Client: The target is the YdaS family helix-turn-helix protein from Sutterella wadsworthensis.

Target sequence: MTEKSSNAVQRAVEKLGSQKALAKVCTPEVSRQAVAFWKKLGYVPARHVPAVNLATGIPRSELNPLFK

Starting antibody Fv: VH: EVQLVESGPALVKPTQTLTLTCSFSGFSLKSSIYLDSWIRQPPGKALEWLALIFEVDGEDYITYSSSLKTRLTISKDTSKSQVVLTMTNMDPVDTATYYCARSEYEKGDLFPWESLWGRGTLVTVSS VL: QPVLTQPPSASGTPGQRVTISCSGSSSYFEYLEISWYQQVPGTAPKLLIYGNNKRKSGVPDRFSGSKSATSASLAISGLQSEDEADYYCAALYDDVAVVLVFGGGTKLTVL

In silico complex, binder last:
């Protein structure tokens, strides 16, 4: 079993169907490569957290440690 | 003991293609999260980032310096623990010390907690 | 590509406190974590400060980092002759693409 399913970015990608789909919910839209790096790190940059939270329902605090 | 070593030609003629190899040896990562970069420094001048590569789920992701991207190719040879940079159409202004570096990240952090650099290799481009 | 701007030089006398600034050309700078590197002539850069204000193990506590929305600073208190080096700020920008950016560097002279 991998740890990728416990990663909040991984879960966001899975809920939206692809890295490209997650990139498209961001404002401004980001590249698929940026999402891949976030997936490796396990967090979403603070400015994109509200949009990703809205699109996925994943709690903000899970998306980025700056959101307690 | 962890080492990164750059290797390649010390002298290149204008228009030739430069190939540089970064070899990782004695290396024990404290984290599985890292990216590798090539950076150059012309004599007496600032550091200039060239390219980076990182891996996610078996797929490599790459970015290049926008001003140089048409001349650069970065790749990995995981069987040899190497990262390779190719730069085409070399010119005397490309004379620099070329460094490879590995940045290590903790899960959840936007910043690397460790940055490991090779000693650098001087590449002179002369007509 | 975004740019990080540093003063080209700074100087101080032994015992003084000096600061080196770093500012970004992009409004995305506010969201970045800044690293600082020291480069002694003839050697590779080495990491001093990461995550804006975290000291690498073995770095003397007279080196400190700080960050605001518009700039970052490296401070060196109790300046010593061995602090004479080039200093670079750096950041990994992850907005439109993943790119590593170095500042132009600051040559610190200890008078």
């Amino acid at each position: 079993m991998t740890e990728k399913s416990s990663n909040a970015v991984q879960r966001a990608v899975e809920k939206l169907g692809s890295q490209k789909a997650l990139a498209k919910v961001c404002t401004p839209e980001v590249s698929r490569q940026a999402v891949a790096f976030w997936k490796k790190l396990g967090y979403v940059p603070a400015r994109h957290v509200p949009a990703v939270n809205l699109a996925t329902g994943i709690p903000r605090s899970e998306l980025n440690p700056l959101f307690k | 003991e962890v080492q990164l070593v750059e290797s390649g030609p010390a002298l290149v003629k204008p228009t030739q293609t430069l190939t540089l190899t970064c070899s990782f040896s004695g290396f024990s990562l404290k984290s599985s999260i890292y990216l590798d970069s090539w950076i150059r420094q012309p004599p007496g001048k600032a550091l200039e980032w060239l390219a980076l590569i990182f891996e996610v789920d078996g797929e490599d992701y790459i970015t290049y310096s926008s001003s140089l991207k048409t001349r650069l190719t970065i790749s990995k040879d995981t069987s040899k623990s190497q990262v390779v940079l190719t730069m085409t159409n070399m010119d005397p202004v490309d004379t620099a010390t070329y460094y490879c570096a590995r940045s290590e990240y903790e899960k959840g952090d936007l910043f690397p907690w460790e940055s490991l650099w090779g000693r650098g290799t001087l590449v002179t481009v002369s007509s | 590509q975004p740019v990080l701007t540093q003063p080209p030089s700074a100087s101080g006398t032994p015992g003084q406190r000096v600061t080196i600034s770093c500012s970004g050309s992009s409004s995305y700078f506010e969201y970045l974590e800044i690293s600082w590197y020291q480069q002694v002539p003839g050697t590779a850069p080495k990491l001093l400060i990461y995550g804006n204000n975290k000291r690498k193990s073995g770095v003397p506590d007279r080196f400190s980092g700080s960050k605001s929305a518009t700039s970052a600073s490296l401070a060196i208190s109790g300046l010593q002759s061995e602090d004479e080096a080039d200093y670079y700020c750096a950041a990994l920008y992850d907005d439109v693409a993943v790119v590593l950016v170095f500042g132009g560097g600051t040559k610190l002279t200890v008078l």

Consultant: Every structure and binding outcome here is predicted rather than measured.

Client: Numbering sequentially along the heavy (HC) and light (LC) chains, round one changes HC leucine 35 to alanine, HC leucine 110 to isoleucine and LC aspartate 94 to glycine. What happens?

Consultant: The original residues touch target Phe37, Tyr43 and Trp38, respectively. The variant scores below the parent, meaning the best design so far, and is dropped. It has no reliable placement, so contacts cannot explain why.

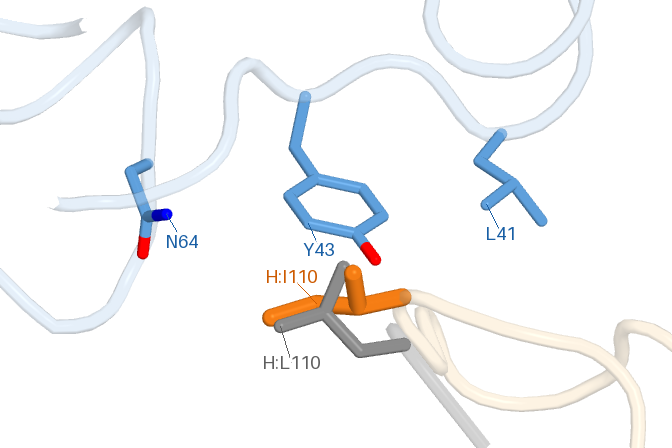
HC leucine 110 to isoleucine, overlaid on the parent's pose, with the old side chain gray, the new orange, and target Leu41, Tyr43 and Asn64 blue. Dashes in these pictures mark polar contacts in a single prediction; the text counts only contacts that most of the models share.

Client: Round two takes HC serine 32 to threonine, HC glutamate 55 to phenylalanine and LC tyrosine 31 to glutamate.

Consultant: The serine grazes target Lys40, the glutamate salt-bridges it, and the tyrosine lies against target Arg47. These edits are predicted to weaken binding. The pose is uncertain, though phenylalanine cannot keep that salt bridge.

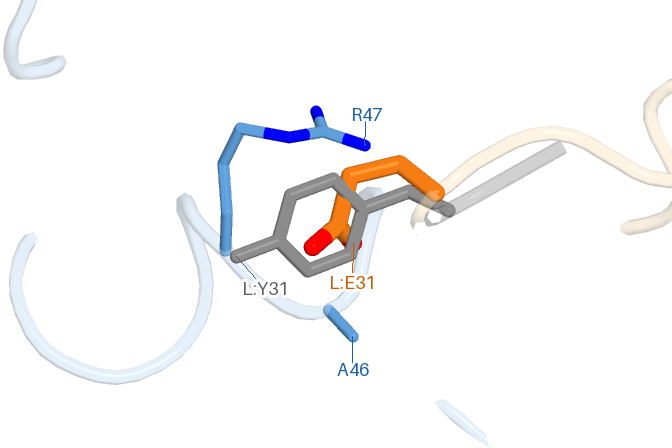
LC tyrosine 31 to glutamate, overlaid beside target Ala46 and Arg47.

Client: What about HC phenylalanine 54 to leucine, HC tyrosine 61 to leucine and LC aspartate 95 to methionine?

Consultant: The two rings cover target Gln33, Ala36 and Phe37, with a hydrogen bond from the tyrosine to Gln19; the aspartate skims target Val30 and Ala34. The combination is expected to hurt. No dependable pose emerges, but leucines may cover that helix less fully.

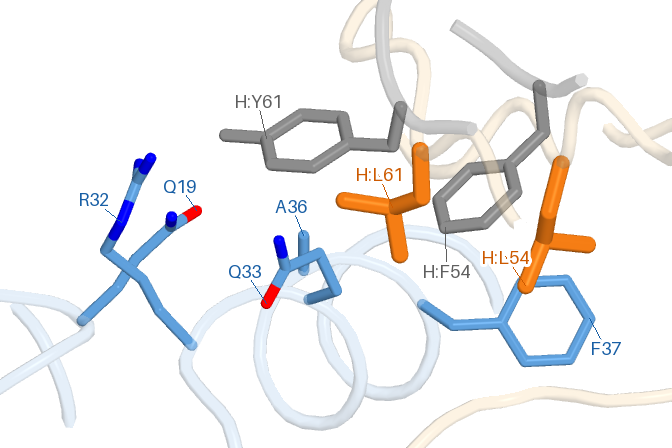
HC tyrosine 61 and phenylalanine 54, each to leucine, overlaid near target Gln33, Ala36 and Phe37.

Client: Round four changes HC aspartate 57 to asparagine, HC leucine 110 to proline and LC tyrosine 28 to leucine.

Consultant: The aspartate pairs with target Lys39, while the leucine and tyrosine contact target Tyr43 and Arg47. The modelled interface deteriorates. With the placement unresolved, the lost charge is only one possible cause.

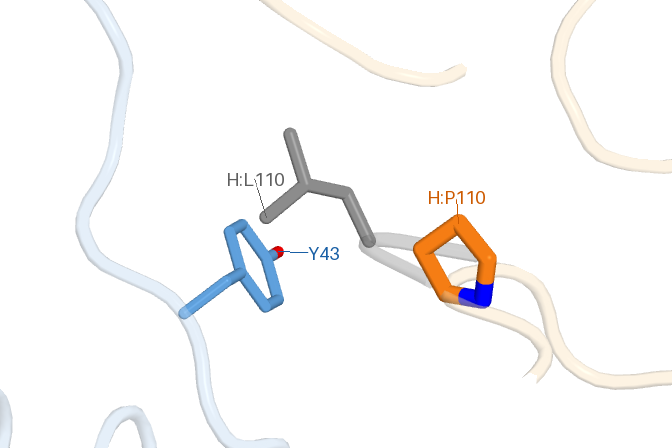
HC leucine 110 to proline, overlaid beside target Tyr43.

Client: And HC phenylalanine 54 to arginine, LC tyrosine 28 to glutamine and LC leucine 92 to alanine?

Consultant: The phenylalanine and leucine both meet target Phe37, and the tyrosine hydrogen-bonds to target Arg47. This is expected to be a weaker binder, so the starting design remains the parent. Its pose is unclear; stripping nonpolar cover from Phe37 may contribute.

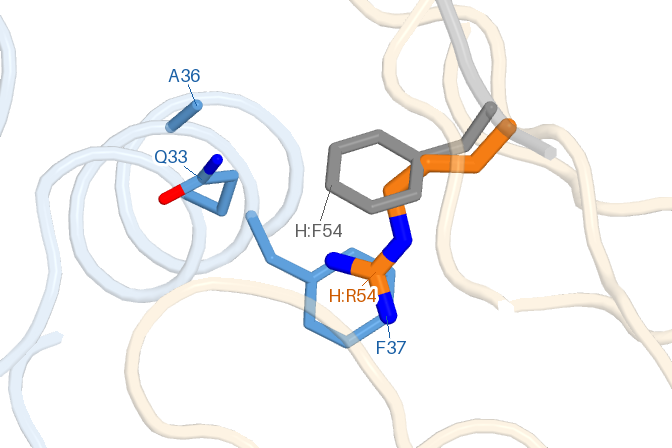
HC phenylalanine 54 to arginine, overlaid near target Gln33, Ala36 and Phe37.

Client: Round six takes HC lysine 107 to proline, HC proline 112 to tryptophan and LC alanine 97 to threonine.

Consultant: The lysine salt-bridges target Glu3, HC Pro112 has no consistent contact, and the alanine brushes target Ser31. The variant scores far above the parent and replaces it. LC Thr97, which brings a hydroxyl, hydrogen-bonds to Ser31, HC Trp112 grazes target Phe37, and the Glu3 bridge disappears. Elsewhere, HC Thr63 gains contact with target Gln33. The new hydrogen bond and a loop stiffened by proline may both help, but their effects cannot be separated.

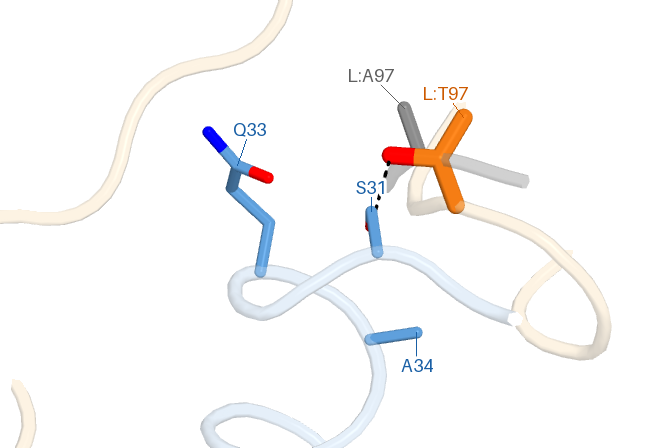
LC alanine 97 to threonine, with target Ser31, Gln33 and Ala34.

Client: From that parent, what about HC aspartate 57 to glycine, HC leucine 110 to isoleucine and LC tyrosine 28 to arginine?

Consultant: On the target, the aspartate pairs with Lys39, the leucine meets Tyr43 and Pro65, and the tyrosine meets Pro45 and Arg47. Predicted binding weakens sharply, with no trustworthy pose. Removing an acid and adding a base may suit this positively charged surface poorly.

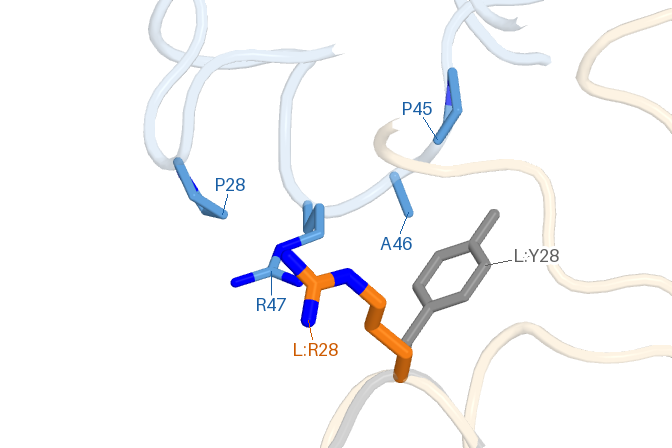
LC tyrosine 28 to arginine, overlaid near target Pro45, Ala46 and Arg47.

Client: Round eight changes HC phenylalanine 54 to tyrosine, LC aspartate 95 to methionine and LC valine 98 to leucine.

Consultant: The phenylalanine and valine rest against target Phe37; the aspartate now salt-bridges target Arg47 and contacts Pro45 and His48. The edits are expected to hurt badly. The placement is unreliable, though larger side chains might crowd Phe37.

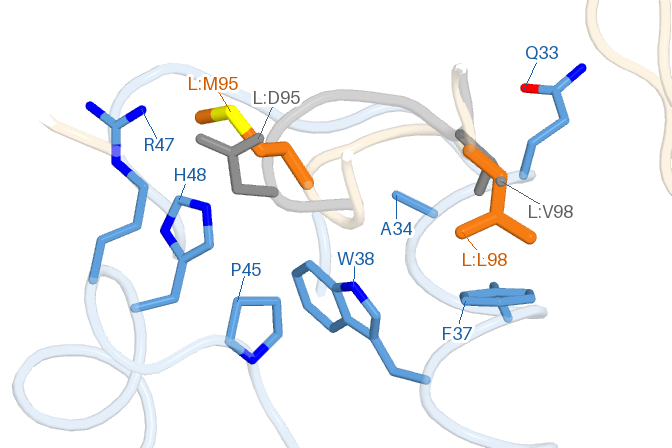
LC aspartate 95 to methionine and valine 98 to leucine, overlaid near target Phe37, Arg47 and His48.

Client: How about HC phenylalanine 54 to valine, HC tyrosine 61 to phenylalanine and LC threonine 97 to aspartate?

Consultant: The rings span target Gln33, Ala36 and Phe37, and the threonine bonds to target Ser31. This scores below the parent. The pose shifts: both new HC residues touch Phe37 but leave Ala36, LC Asp97 finds no lasting partner, and backbone hydrogen bonds to target Gln33 and Lys40 vanish. These losses probably outweigh new contacts with target Ala46.

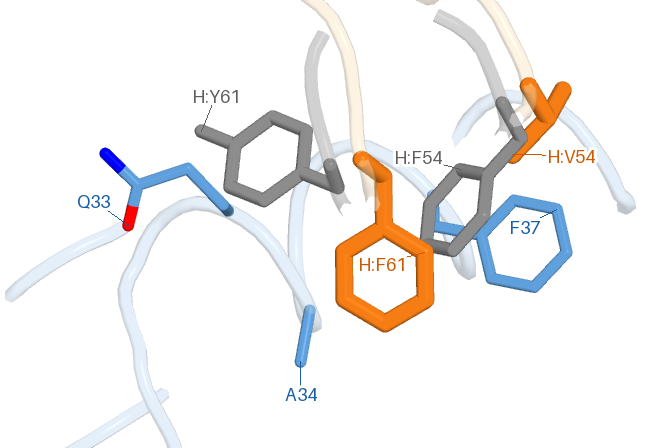
HC tyrosine 61 to phenylalanine and phenylalanine 54 to valine near target Gln33, Ala34 and Phe37, with the parent overlaid on the new pose.

Client: Round ten takes HC isoleucine 33 to valine, HC valine 56 to aspartate and HC tyrosine 105 to isoleucine.

Consultant: The first two touch target Lys40, the valine also reaches Ala36, and the tyrosine leans on target Leu41. The modelled interface improves greatly, and this becomes the parent. Those contacts survive, while HC Asp56 adds a salt bridge to target Lys39 and HC Ile105 reaches target Phe37. Better charge pairing and nonpolar fit are plausible reasons, though no edit is tested alone.

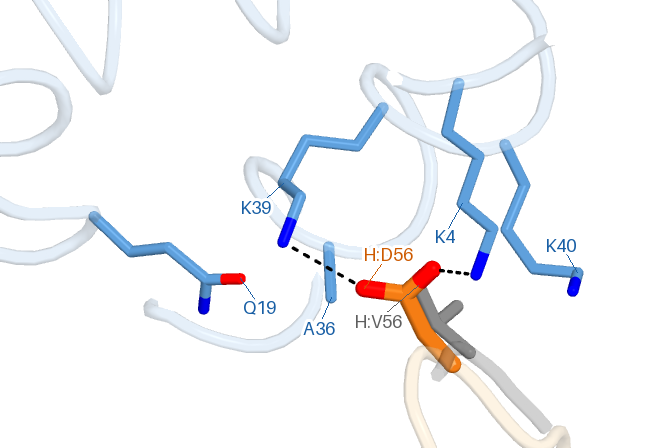
HC valine 56 to aspartate, with target Ala36, Lys39 and Lys40.

Client: Next come HC tyrosine 61 to arginine, HC proline 107 to glycine and LC aspartate 94 to threonine.

Consultant: On the target, the tyrosine bonds to Gln19 and covers Arg32, Gln33 and Ala36; the proline skims Leu41 and Tyr43; the aspartate meets Phe37 and Trp38. This is expected to be a much weaker binder. LC Thr94 preserves its position's contacts, but HC Arg61 keeps only Ala36, and HC Glu59 loses its bridge to target Arg32. Repulsion between the arginines may contribute.

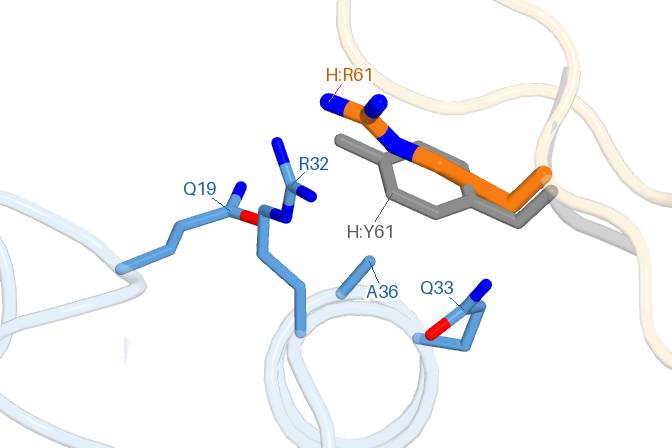
HC tyrosine 61 to arginine, with target Gln19, Arg32, Gln33 and Ala36.

Client: Round twelve changes HC tyrosine 61 to leucine, HC isoleucine 105 to valine and LC tyrosine 31 to serine.

Consultant: HC Tyr61 sits as just described, the isoleucine spans target Phe37 and Leu41, and LC Tyr31 meets target Ala46. Binding is predicted to weaken. HC Leu61 loses target Gln19 and Arg32, HC Val105 loses Phe37, and LC Ser31 hardly reaches Ala46. The smaller side chains seem too short.

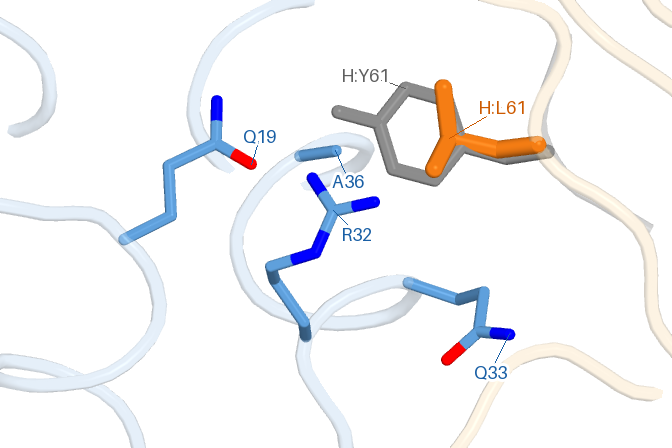
HC tyrosine 61 to leucine, with target Gln19, Arg32, Gln33 and Ala36.

Client: What of HC aspartate 109 to serine, LC aspartate 94 to isoleucine and LC aspartate 95 to isoleucine?

Consultant: HC Asp109 brushes target Pro65 and Lys68. LC Asp94 touches target Phe37, LC Asp95 salt-bridges target Arg47, and they make backbone hydrogen bonds to target Trp38 and His48. The edits are predicted to strengthen binding and are carried forward. The bridge goes, but both backbone bonds remain, and the isoleucines add packing against target Pro45 and His48. HC Ser109 gains a backbone bond to target Tyr43. Together, these gains may outweigh the lost charge pair.

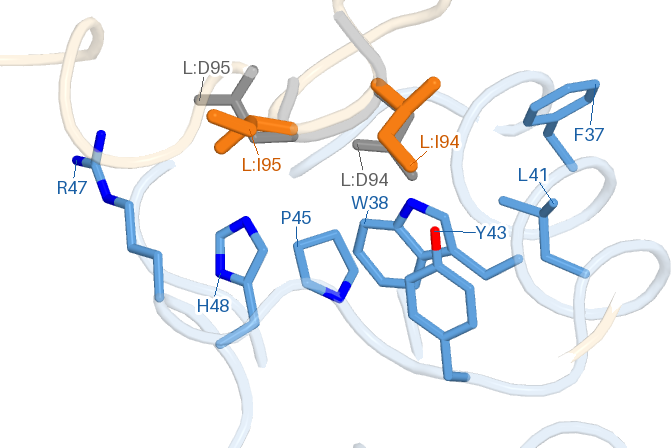
LC aspartates 94 and 95 to isoleucine, with target Phe37, Trp38, Pro45, Arg47 and His48.

Client: Round fourteen takes HC leucine 35 to arginine, HC phenylalanine 54 to histidine and HC leucine 110 to arginine.

Consultant: The first two adjoin target Phe37, and the third rests on target Tyr43 and Leu66. The variant scores far below the parent. It cannot be placed reliably; these hydrophobic patches probably accommodate charge poorly.

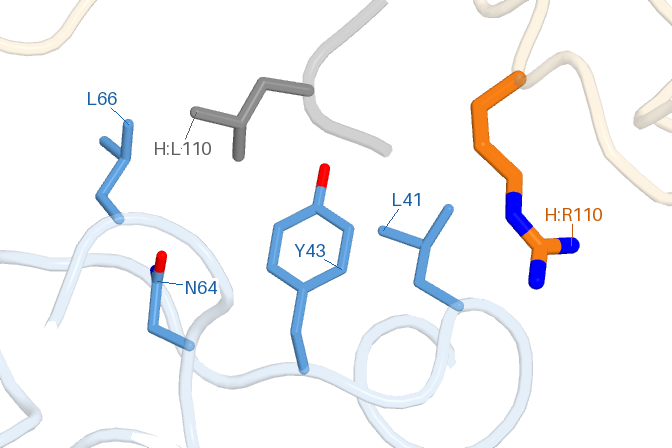
HC leucine 110 to arginine, overlaid near target Tyr43 and Leu66.

Client: And HC leucine 35 to aspartate, LC tyrosine 31 to isoleucine and LC leucine 92 to isoleucine?

Consultant: Both leucines touch target Phe37, while the tyrosine covers target Ala46 and Arg47. The modelled interface deteriorates severely. Without a settled pose, burying an acid beside Phe37 is only a suspected cause.

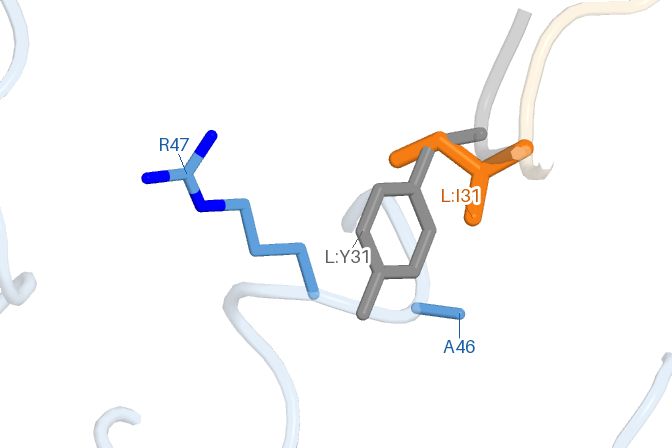
LC tyrosine 31 to isoleucine, with target Ala46 and Arg47.

Client: Round sixteen changes HC phenylalanine 54 to methionine, HC serine 109 to tyrosine and LC isoleucine 94 to threonine.

Consultant: On the target, the phenylalanine covers Gln33, Ala36 and Phe37, the serine bonds to Tyr43, and the isoleucine meets Phe37, Trp38 and Pro45. This set is expected to hurt greatly. The geometry is uncertain, but poorer packing around Phe37 is plausible.

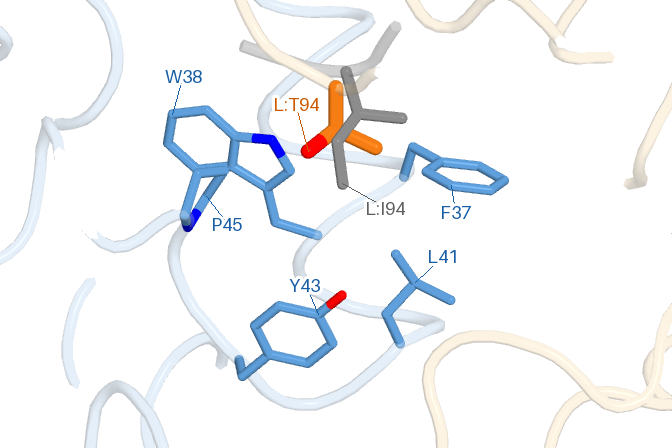
LC isoleucine 94 to threonine, with target Phe37, Trp38 and Pro45.

Client: What about HC phenylalanine 54 to tyrosine, HC leucine 110 to lysine and LC isoleucine 94 to leucine?

Consultant: The phenylalanine and isoleucine share target Phe37, and HC Leu110 contacts target Tyr43 and Leu66. Predicted binding is far weaker, so the parent stays. No credible pose shows why, though altered shape and a charge on a nonpolar patch could both matter.

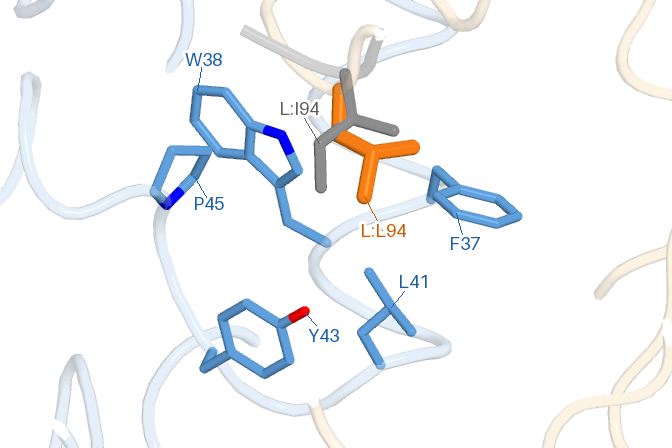
LC isoleucine 94 to leucine, overlaid near target Phe37, Trp38 and Pro45.

Client: Which design is best overall?

Consultant: The one combining rounds six, ten and thirteen, which scores far above the start and has a confidently predicted interface.

Its sequence: VH: EVQLVESGPALVKPTQTLTLTCSFSGFSLKSSVYLDSWIRQPPGKALEWLALIFEDDGEDYITYSSSLKTRLTISKDTSKSQVVLTMTNMDPVDTATYYCARSEIEPGSLFWWESLWGRGTLVTVSS VL: QPVLTQPPSASGTPGQRVTISCSGSSSYFEYLEISWYQQVPGTAPKLLIYGNNKRKSGVPDRFSGSKSATSASLAISGLQSEDEADYYCAALYIIVTVVLVFGGGTKLTVL

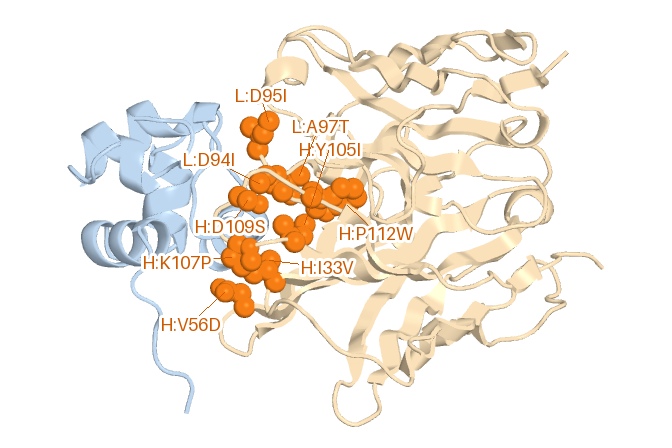
The final complex, with the target pale blue, the binder pale orange and side chains that differ from the start as orange spheres.

Client: What does this target want from a binder?

Consultant: The predictions favor a hydrophobic enclosure for target Phe37, built from HC Val33, Leu35, Phe54 and Ile105 and LC Leu92, Ile94 and Val98. Around it, they favor aromatic HC Tyr61 along target Arg32, Gln33 and Ala36, aromatic LC Tyr31 on target Ala46 and Arg47, and nonpolar HC Leu110 on target Tyr43 and Leu66.

They also favor acids at HC 55, 56, 57 and 59, facing target Lys40, Lys39 and Arg32, and a small hydrogen-bonding residue at LC 97 for target Ser31. Backbone bonds to target Trp38 and His48 leave room for nonpolar side chains at LC 94 and 95.

They disfavor charged or smaller residues around Phe37, and positive charges beside the target's arginines. Every variant replacing HC Leu35, Phe54, Tyr61 or Leu110 scores below its parent, even with conservative substitutions, although each carries other edits that may share the blame.